# Side-chain replacements in a minibinder against an Arthrobacter monooxygenase family protein

The target was an antibiotic biosynthesis monooxygenase family protein from Arthrobacter.

Target sequence: MSFISMLEIAVDPAASTLDAIFEHDLPHTAAFPGNESTEVLQDSQDPSRLTVMTRWSTQSDMDAYKAWRQTPEGQTRLREIVTGPAVSRHFGVRNTF

Starting binder sequence: HHFSRNLSPRERRRARRARRARRARRARRRVRALVARARRQIREARAEGDEEDRRRAIRAATFYLRAHIRYYKDDEELRRYVLRALRRFLRENS

Computed backbone of the complex, before any changes:
Amino acid sequence: MSFISMLEIAVDPAASTLDAIFEHDLPHTAAFPGNESTEVLQDSQDPSRLTVMTRWSTQSDMDAYKAWRQTPEGQTRLREIVTGPAVSRHFGVRNTF
Amino acid sequence: HHFSRNLSPRERRRARRARRARRARRARRRVRALVARARRQIREARAEGDEEDRRRAIRAATFYLRAHIRYYKDDEELRRYVLRALRRFLRENS
């Protein structure tokens, strides 16, 4: 079953470091086995609200990725750009039309 | 109300082959994208004279290519494809 993860974060949209931090972290996500897409979405009405949306072939694939991120080699720099609380949500695809 | 006919065994085999083929094409595209990104990083590191960045990019791509080989262990054609990509990548950056 395809598995979708959405990590919603608050940022300063004018911060000059956003692109560099994303380029440091997210290519690793896209290169991880089982990843089918990695995208940063910006809320169309609130530029400070970003969502990192990732799609995985299985939940097990995402769990392996998360485990790697907990190792020293896998640590992200996202904390450097987050200005408020983060919300993480996970979905299996229930219906397709 | 009409009952749809079930797929025949031949139709089911064809559908399974098509699904496998689509999955393999997607996997190959993602492996090519991984290698292409690594090649760009290496070119940029060479242009800046940054040997540590060059080695780091090689190590990262090697790690992921090996991870993909393990991930596709049940698909011999795809596993061989990724193994060939790894070997070519290593030769060009030796």
């Amino acid at each position: 079953m395809s598995f979708i993860s959405m990590l919603e974060i608050a940022v300063d949209p004018a911060a000059s470091t956003l692109d560099a931090i994303f380029e440091h972290d997210l290519p690793h996500t896209a290169a991880f086995p089982g990843n089918e897409s990695t995208e940063v979405l910006q809320d169309s009405q609130d530029p400070s609200r970003l969502t990192v949306m990732t799609r995985w072939s299985t939940q097990s694939d995402m769990d392996a990725y998360k485990a790697w991120r907990q190792t020293p080699e896998g640590q992200t720099r996202l904390r450097e750009i987050v200005t408020g609380p983060a919300v993480s949500r996970h979905f299996g695809v229930r219906n397709t039309f | 109300h009409h009952f749809s006919r079930n797929l025949s065994p031949r139709e089911r085999r064809r559908a399974r082959r098509a699904r496998r083929a689509r999955r393999a094409r997607r996997a190959r595209r993602r492996v090519r994208a991984l290698v292409a990104r690594a090649r760009r990083q290496i070119r940029e590191a060479r242009a800046e004279g940054d040997e540590e960045d060059r080695r780091r990019a090689i190590r990262a791509a090697t790690f992921y290519l090996r991870a993909h080989i393990r991930y596709y262990k049940d698909d011999e054609e795809l596993r061989r494809y990724v193994l060939r990509a790894l070997r070519r990548f290593l030769r060009e950056n030796s």

Nothing was tested in the laboratory: all structures and effects on binding are a model's predictions.

## Tyr64→Ile

Replacing Tyr64, in the binder's second helix, gave a mutant that ranked higher and became the baseline. Tyrosine had hydrogen-bonded to target His28 and lain against His28, Ala31 and Phe32. Isoleucine gave up the bond but touched His28, Phe32 and Trp68. The pose shifted, bringing binder Leu34, Ala60 and Phe63 against target Ala31, Trp68 and Phe32, respectively. A compact hydrocarbon probably let the helices settle more closely onto this largely aromatic patch.

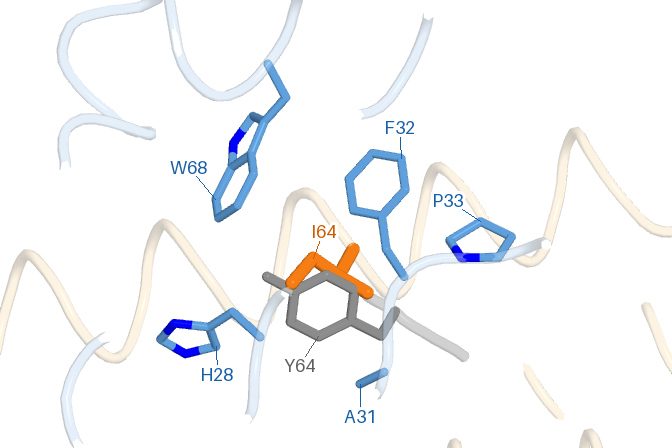
Binder Tyr64→Ile, with the old side chain gray, the new one orange, and target His28, Ala31, Phe32, Pro33 and Trp68 blue. In every panel, a dashed line is a polar contact in that particular model; some don't hold up in repeat predictions, and the text doesn't count them.

## Gln41→Glu

This first-helix replacement left the ranking essentially unchanged and was not kept. Like glutamine, glutamate only grazed target His24 and His28. Elsewhere, binder Arg56 gained a hydrogen bond to target His24 and binder Arg59 a salt bridge with target Glu73, without evident benefit.

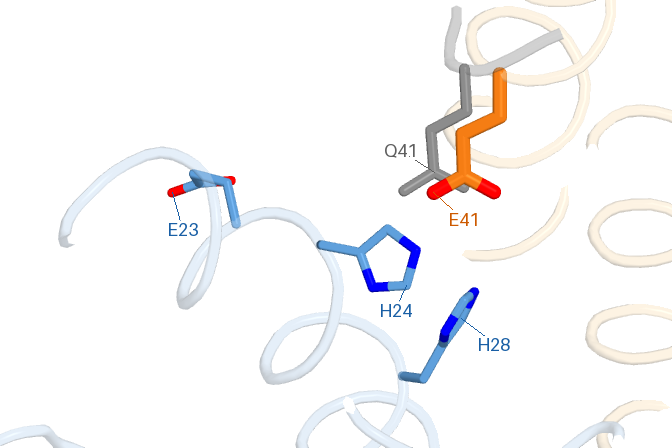
Binder Gln41→Glu beside target Glu23, His24 and His28.

## Ile64→Gln

Glutamine at position 64 was predicted to diminish binding sharply, and isoleucine stayed. The baseline residue had nestled among target His28, Phe32 and Trp68, whereas the mutant could not be placed reliably on the target. An amide is costly to strip of water, which may make it a poor fit among these rings.

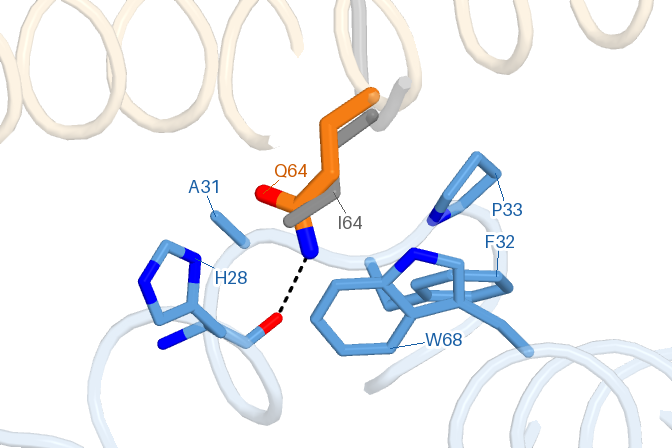
Binder Ile64→Gln with target His28, Ala31, Phe32, Pro33 and Trp68.

## His68→Phe

The modelled interface deteriorated greatly with this second-helix replacement, which was discarded. Binder His68 had hydrogen-bonded to the backbone of target Ala31 while resting on Pro33. Phenylalanine touched both residues but has no donor group, so the loss plausibly came from leaving a backbone carbonyl without its partner.

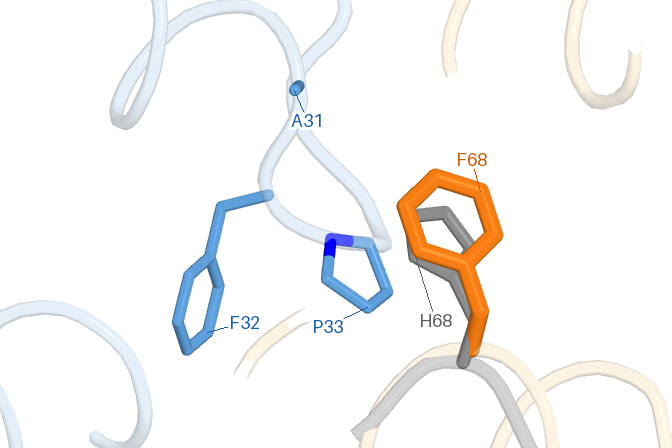
Binder His68→Phe near target Ala31, Phe32 and Pro33.

## Arg59→Lys

With lysine at position 59 of the second helix, the mutant ranked level with the baseline, which stood. Both side chains are long and positively charged, and both lay against target Glu73. Arginine's guanidinium group appeared to offer nothing special.

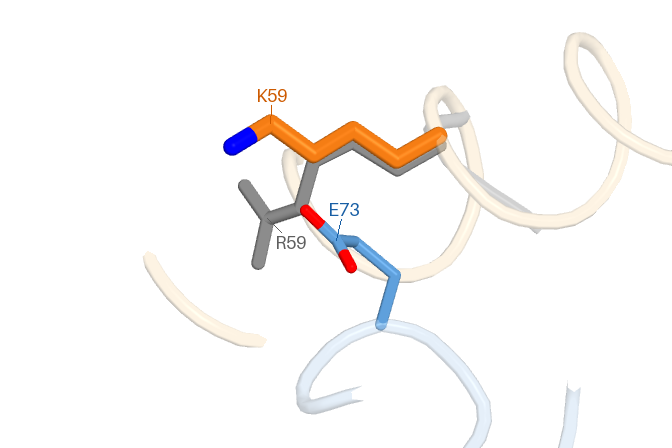
Binder Arg59→Lys next to target Glu73.

## Tyr71→Trp

This mutant was far inferior by the score and was dropped. Tyr71, in the second helix, had covered target Pro33, Gly34 and Asp61 and hydrogen-bonded to Asp61. Tryptophan preserved the bond and the contacts with Pro33 and Asp61, but no longer touched Gly34. The broader indole may have fitted the loop poorly, although the contact change was small for so large a loss.

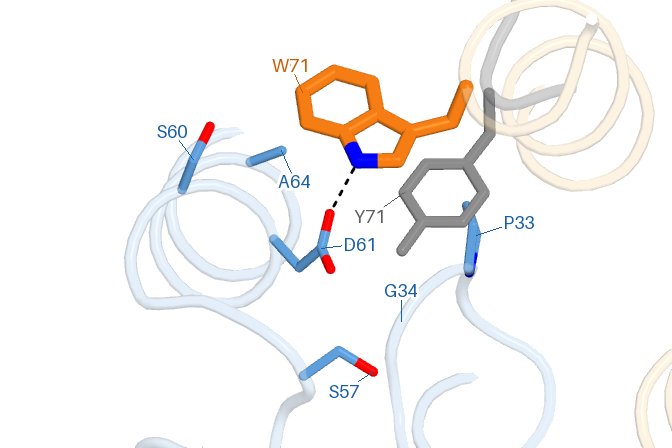
Binder Tyr71→Trp with target Pro33, Gly34, Ser57, Ser60, Asp61 and Ala64.

## Ala60→Gly

Glycine at position 60 ranked much lower and was not retained. Alanine's methyl group had reached from the second helix to target Trp68, while glycine made no lasting contact. Binder Arg30 gained a hydrogen bond to the backbone of target Glu36, and binder Arg59 a salt bridge with target Glu73, but these did not compensate. Lost nonpolar contact and a more flexible backbone were both plausible causes.

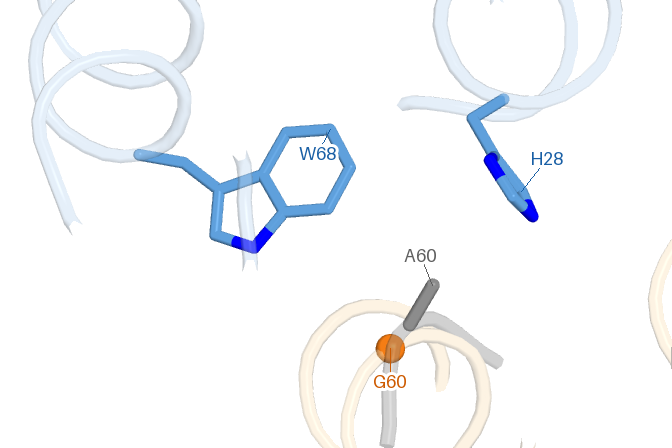
Binder Ala60→Gly near target His28 and Trp68.

## Arg56→Lys

Predicted binding hardly moved with this replacement, and the baseline remained. Arg56, in the second helix, had only brushed target His24, and lysine had no persistent partner. The position seemed peripheral to recognition.

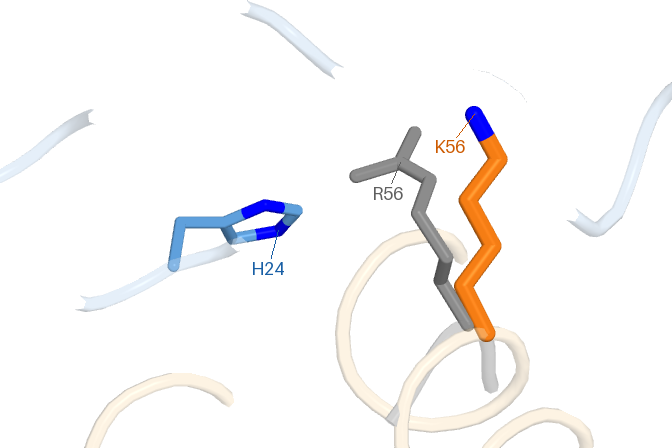
Binder Arg56→Lys near target His24.

## Phe63→Met

Methionine at position 63 was inferior by the score and was set aside. The phenyl ring, also on the second helix, had met target Phe32 and Trp68, but methionine reached only Trp68. A flexible nonpolar chain apparently could not stand in for a flat ring spanning these aromatic residues.

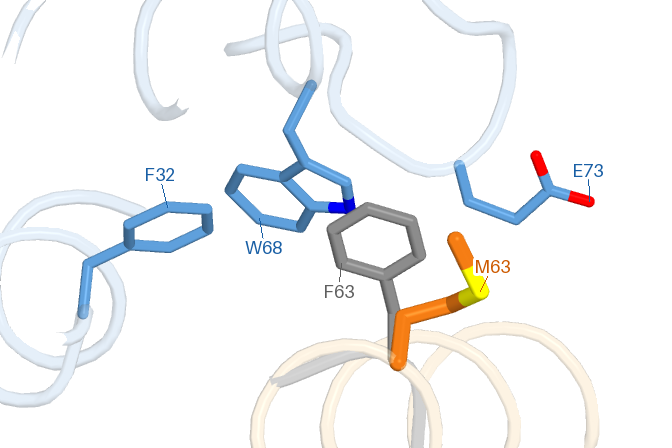
Binder Phe63→Met with target Phe32, Trp68 and Glu73.

## Phe63→Arg

With arginine at the same position, the modelled interface deteriorated severely, so phenylalanine stayed. Arginine also touched target Trp68 and missed Phe32, and binder Ala60 lost its own contact with Trp68. Introducing a charge into this nonpolar cluster probably added to the cost of removing the ring.

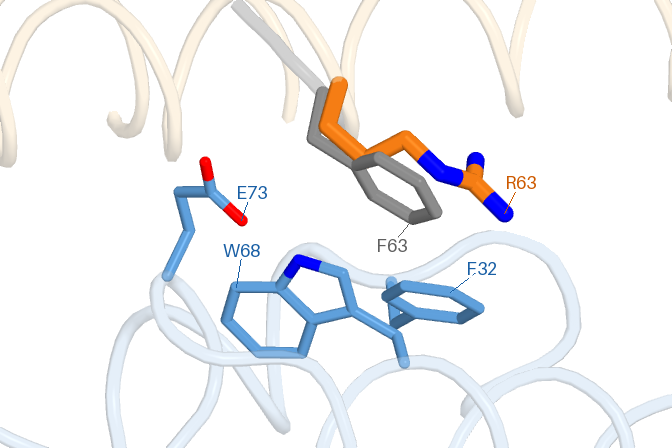
Binder Phe63→Arg with target Phe32, Trp68 and Glu73.

## Arg37→Asn

This first-helix replacement was predicted to boost binding, and the mutant became the baseline. Arg37 had formed a salt bridge with target Glu23 and leaned on Pro27. Asparagine retained the Pro27 contact, while binder Arg40 took over the salt bridge. The shorter side chain may have relieved crowding among the helix's arginines without sacrificing the charge pairing.

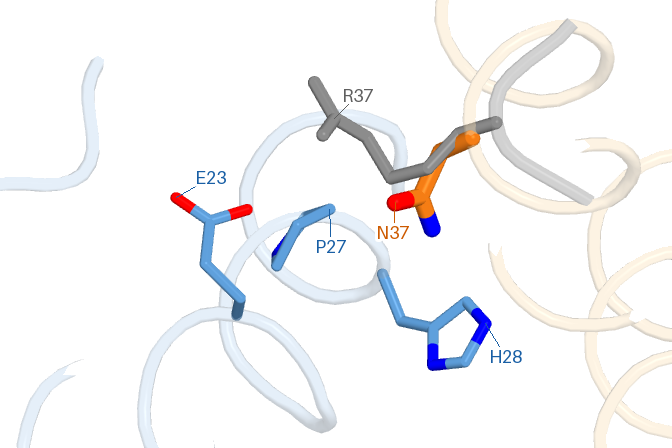
Binder Arg37→Asn beside target Glu23, Pro27 and His28.

## Gln41→Glu + Glu51→Asp + Ala60→Pro + His68→Asn

Together these replacements improved the modelled interface, and all were carried into a new baseline. In the preceding design, Gln41 had hydrogen-bonded to the backbone of target Glu23 and His24; glutamate instead lay against His24 and hydrogen-bonded to it. Position 51, in the second helix, had no stable target contact before or after. Pro60, like alanine, touched target His28 and Trp68. Asn68 preserved histidine's hydrogen bond to the target Ala31 backbone and its contact with Pro33.

Elsewhere, binder Arg30 gained contact with target Ala30 and a hydrogen bond to Asn35, binder Leu34 reached target His28, and the Arg40 salt bridge disappeared. Proline's nonpolar ring and asparagine's compact donor were chemically reasonable fits, but no single replacement could be credited. Gln41→Glu alone had been neutral on an earlier baseline.

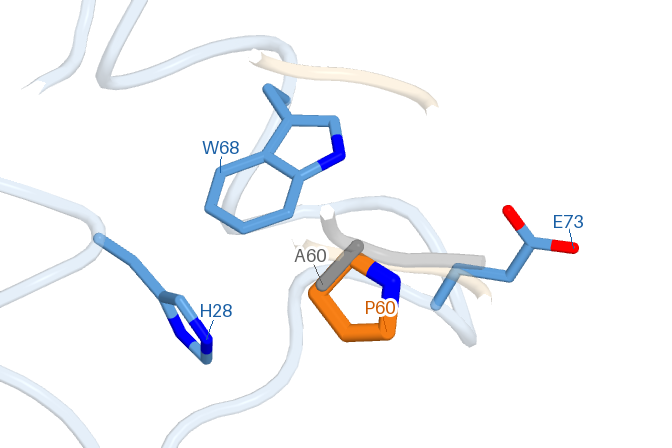
Binder Ala60→Pro with target His28, Trp68 and Glu73.

## Ile64→Trp

The tryptophan mutant ranked far lower and was abandoned. Isoleucine had by then been lodged among target His28, Ala31, Phe32 and Trp68, and with tryptophan the model found no dependable binding arrangement. Taken with the tyrosine and glutamine results, this suggested a site that preferred a nonpolar residue of moderate size.

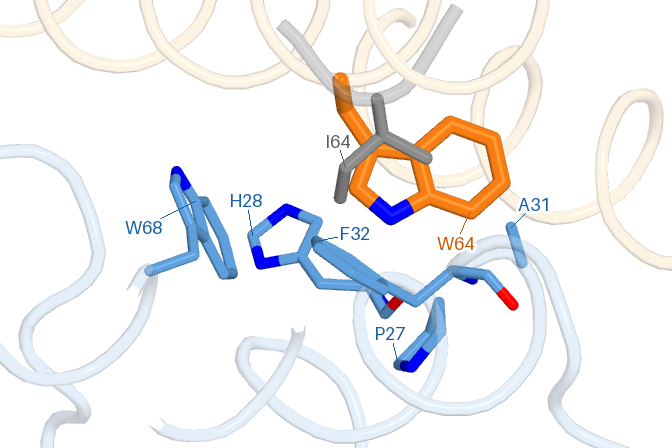
Binder Ile64→Trp, laid onto the earlier design's pose, with target Pro27, His28, Ala31, Phe32 and Trp68.

## Arg30→Lys

Lysine at position 30 of the first helix was about equal by the score and was not adopted. It reproduced arginine's hydrogen bonds to Asn35 and to the backbone of Ala30 and Asn35 on the target, along with the contacts with Ala30 and Ala31. Only the bond to the Glu36 backbone was lost. Either long, positively charged donor seemed able to serve these backbone carbonyls.

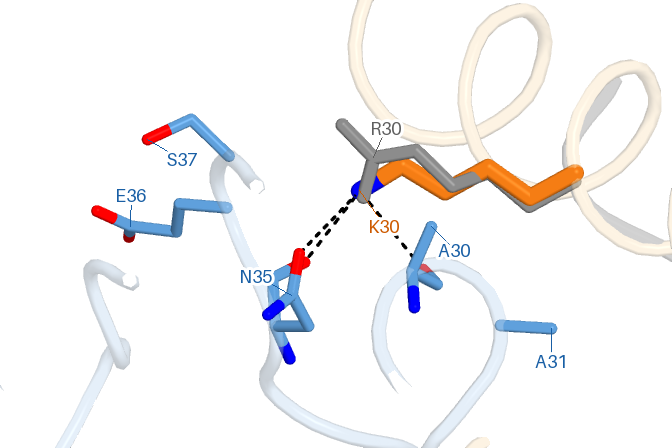
Binder Arg30→Lys with target Ala30, Ala31, Asn35, Glu36 and Ser37.

## Asn68→Tyr

Tyrosine here was predicted to diminish binding, and asparagine remained. The mutant kept the hydrogen bond to the target Ala31 backbone and the Pro33 contact, and also pressed against Ala31. However, binder Arg30 lost its packing against target Ala30 and Ala31, binder Leu34 left target His28, and binder Arg56 approached the like-charged target Arg77. A donor was apparently not enough, and the longer side chain may have nudged the first helix out of position.

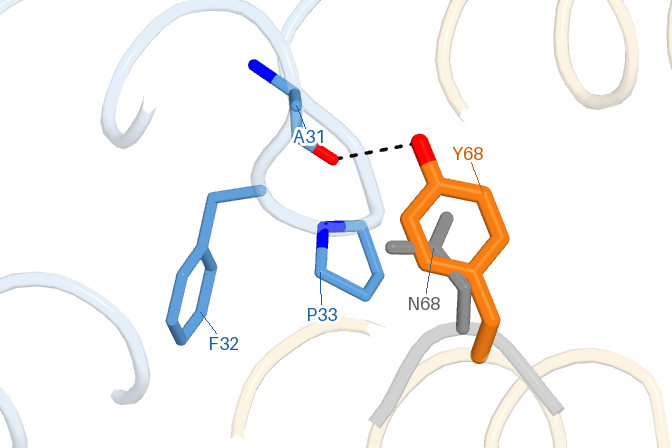
Binder Asn68→Tyr near target Ala31, Phe32 and Pro33.

## Ala67→Lys

The modelled interface was neither better nor worse for this second-helix replacement, so alanine stayed. Alanine had touched target Pro33, and lysine reached Phe32 as well. Its methylene chain could presumably lie along the loop with the charge in solvent, but the extra contact brought no gain.

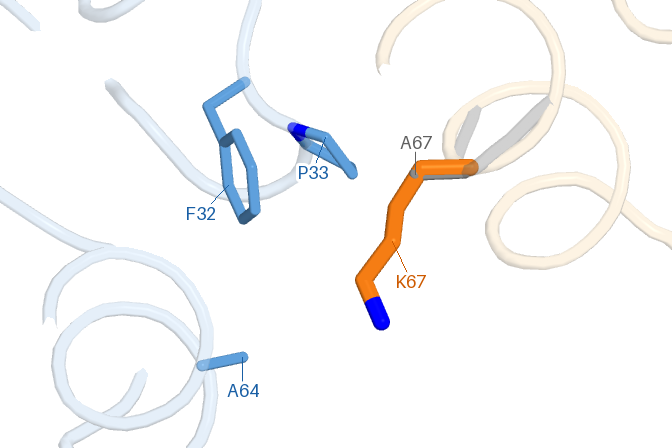
Binder Ala67→Lys with target Phe32, Pro33 and Ala64.

## Arg59→Asn

This mutant ranked about the same as the baseline and was not taken forward. Asparagine, though short and neutral, touched target Glu73 as arginine had. Together with the lysine result, this implied that neither length nor positive charge mattered much here.

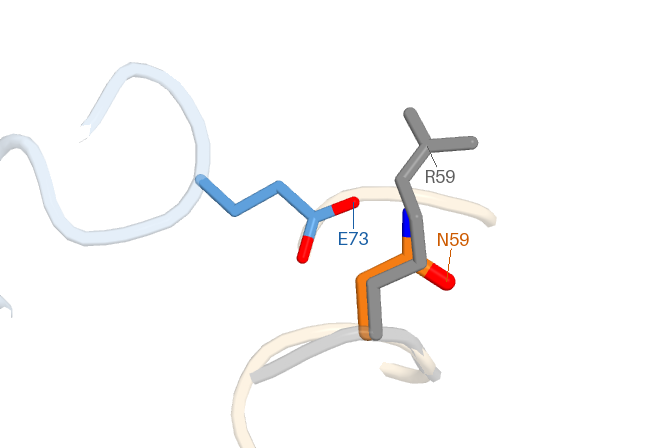
Binder Arg59→Asn next to target Glu73.

## Tyr71→Leu

Predicted binding diminished markedly with leucine, and tyrosine was retained. Leucine still met target Pro33 but lost Gly34 and Asp61, including the hydrogen bond to Asp61. Binder Arg30 also lost a hydrogen bond to target Asn35. Since tryptophan had fared poorly even with the Asp61 bond intact, the site probably favored tyrosine's particular combination of ring shape and hydroxyl.

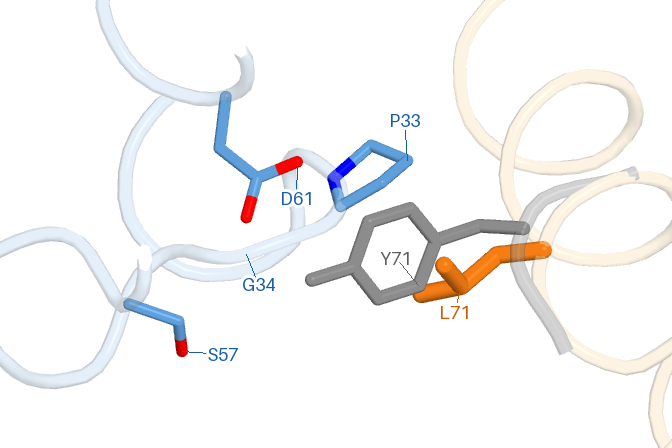
Binder Tyr71→Leu with target Pro33, Gly34, Ser57 and Asp61.

## Tyr72→His

Histidine at position 72 made no appreciable difference to the score, and the baseline stood. Although this second-helix position adjoins Tyr71, neither ring engaged the target consistently, which probably explained the indifference.

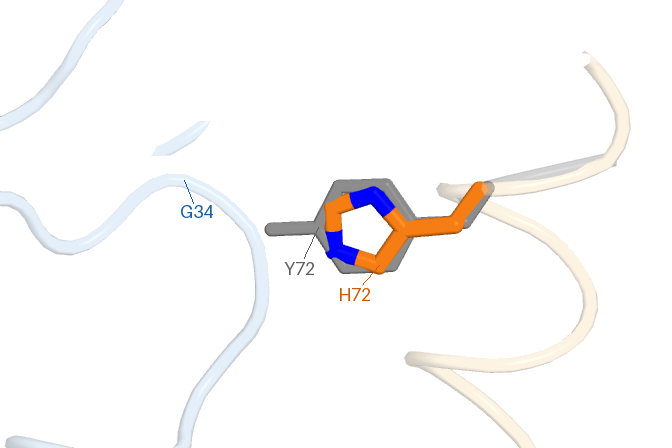
Binder Tyr72→His near target Gly34.

## The resulting design

The best design carried Arg37→Asn + Gln41→Glu + Glu51→Asp + Ala60→Pro + Tyr64→Ile + His68→Asn. It ranked far higher than the starting binder, and its interface was predicted with confidence.

Final binder sequence: HHFSRNLSPRERRRARRARRARRARRARRRVRALVANARREIREARAEGDDEDRRRAIRPATFILRANIRYYKDDEELRRYVLRALRRFLRENS

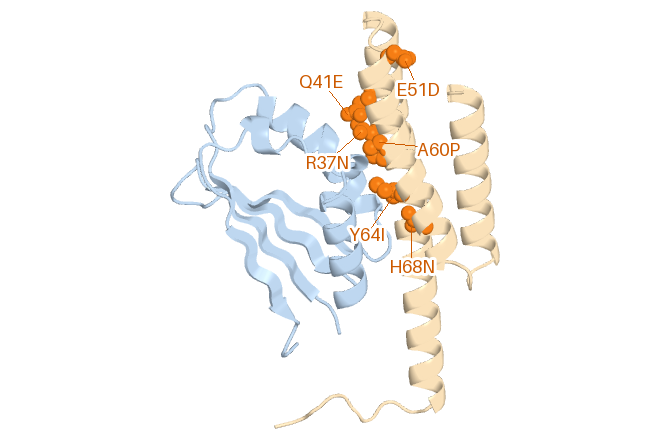
The final complex, with the target pale blue, the binder pale orange and side chains that differ from the start as orange spheres.

## What the predictions favored

The core was nonpolar packing against target His28, Ala31, Phe32 and Trp68, supplied by the binder's second helix with support from Leu34. The predictions favored a medium-sized aliphatic residue at binder position 64 (isoleucine), a phenyl ring at 63, and a small nonpolar side chain at 60 (alanine or proline).

Along the target's Ala31–Gly34 stretch, they favored a compact donor at binder position 68 (histidine or asparagine) for the Ala31 backbone, and tyrosine at 71 to cover Pro33 and Gly34 and bond to Asp61. On the first helix, arginine or lysine at 30 served the backbone of target Ala30 and Asn35. Asparagine was preferred to arginine at 37, where it lay on target Pro27 and, in the final design, hydrogen-bonded to the Glu23 backbone. Binder positions 56, 59, 67 and 72 tolerated the replacements tried, and added salt bridges did not by themselves signal improvement.

The choices to avoid, by these predictions, were glutamine or large rings at binder position 64, flexible or charged chains at 63, glycine at 60, phenylalanine or tyrosine at 68, and tryptophan or leucine at 71.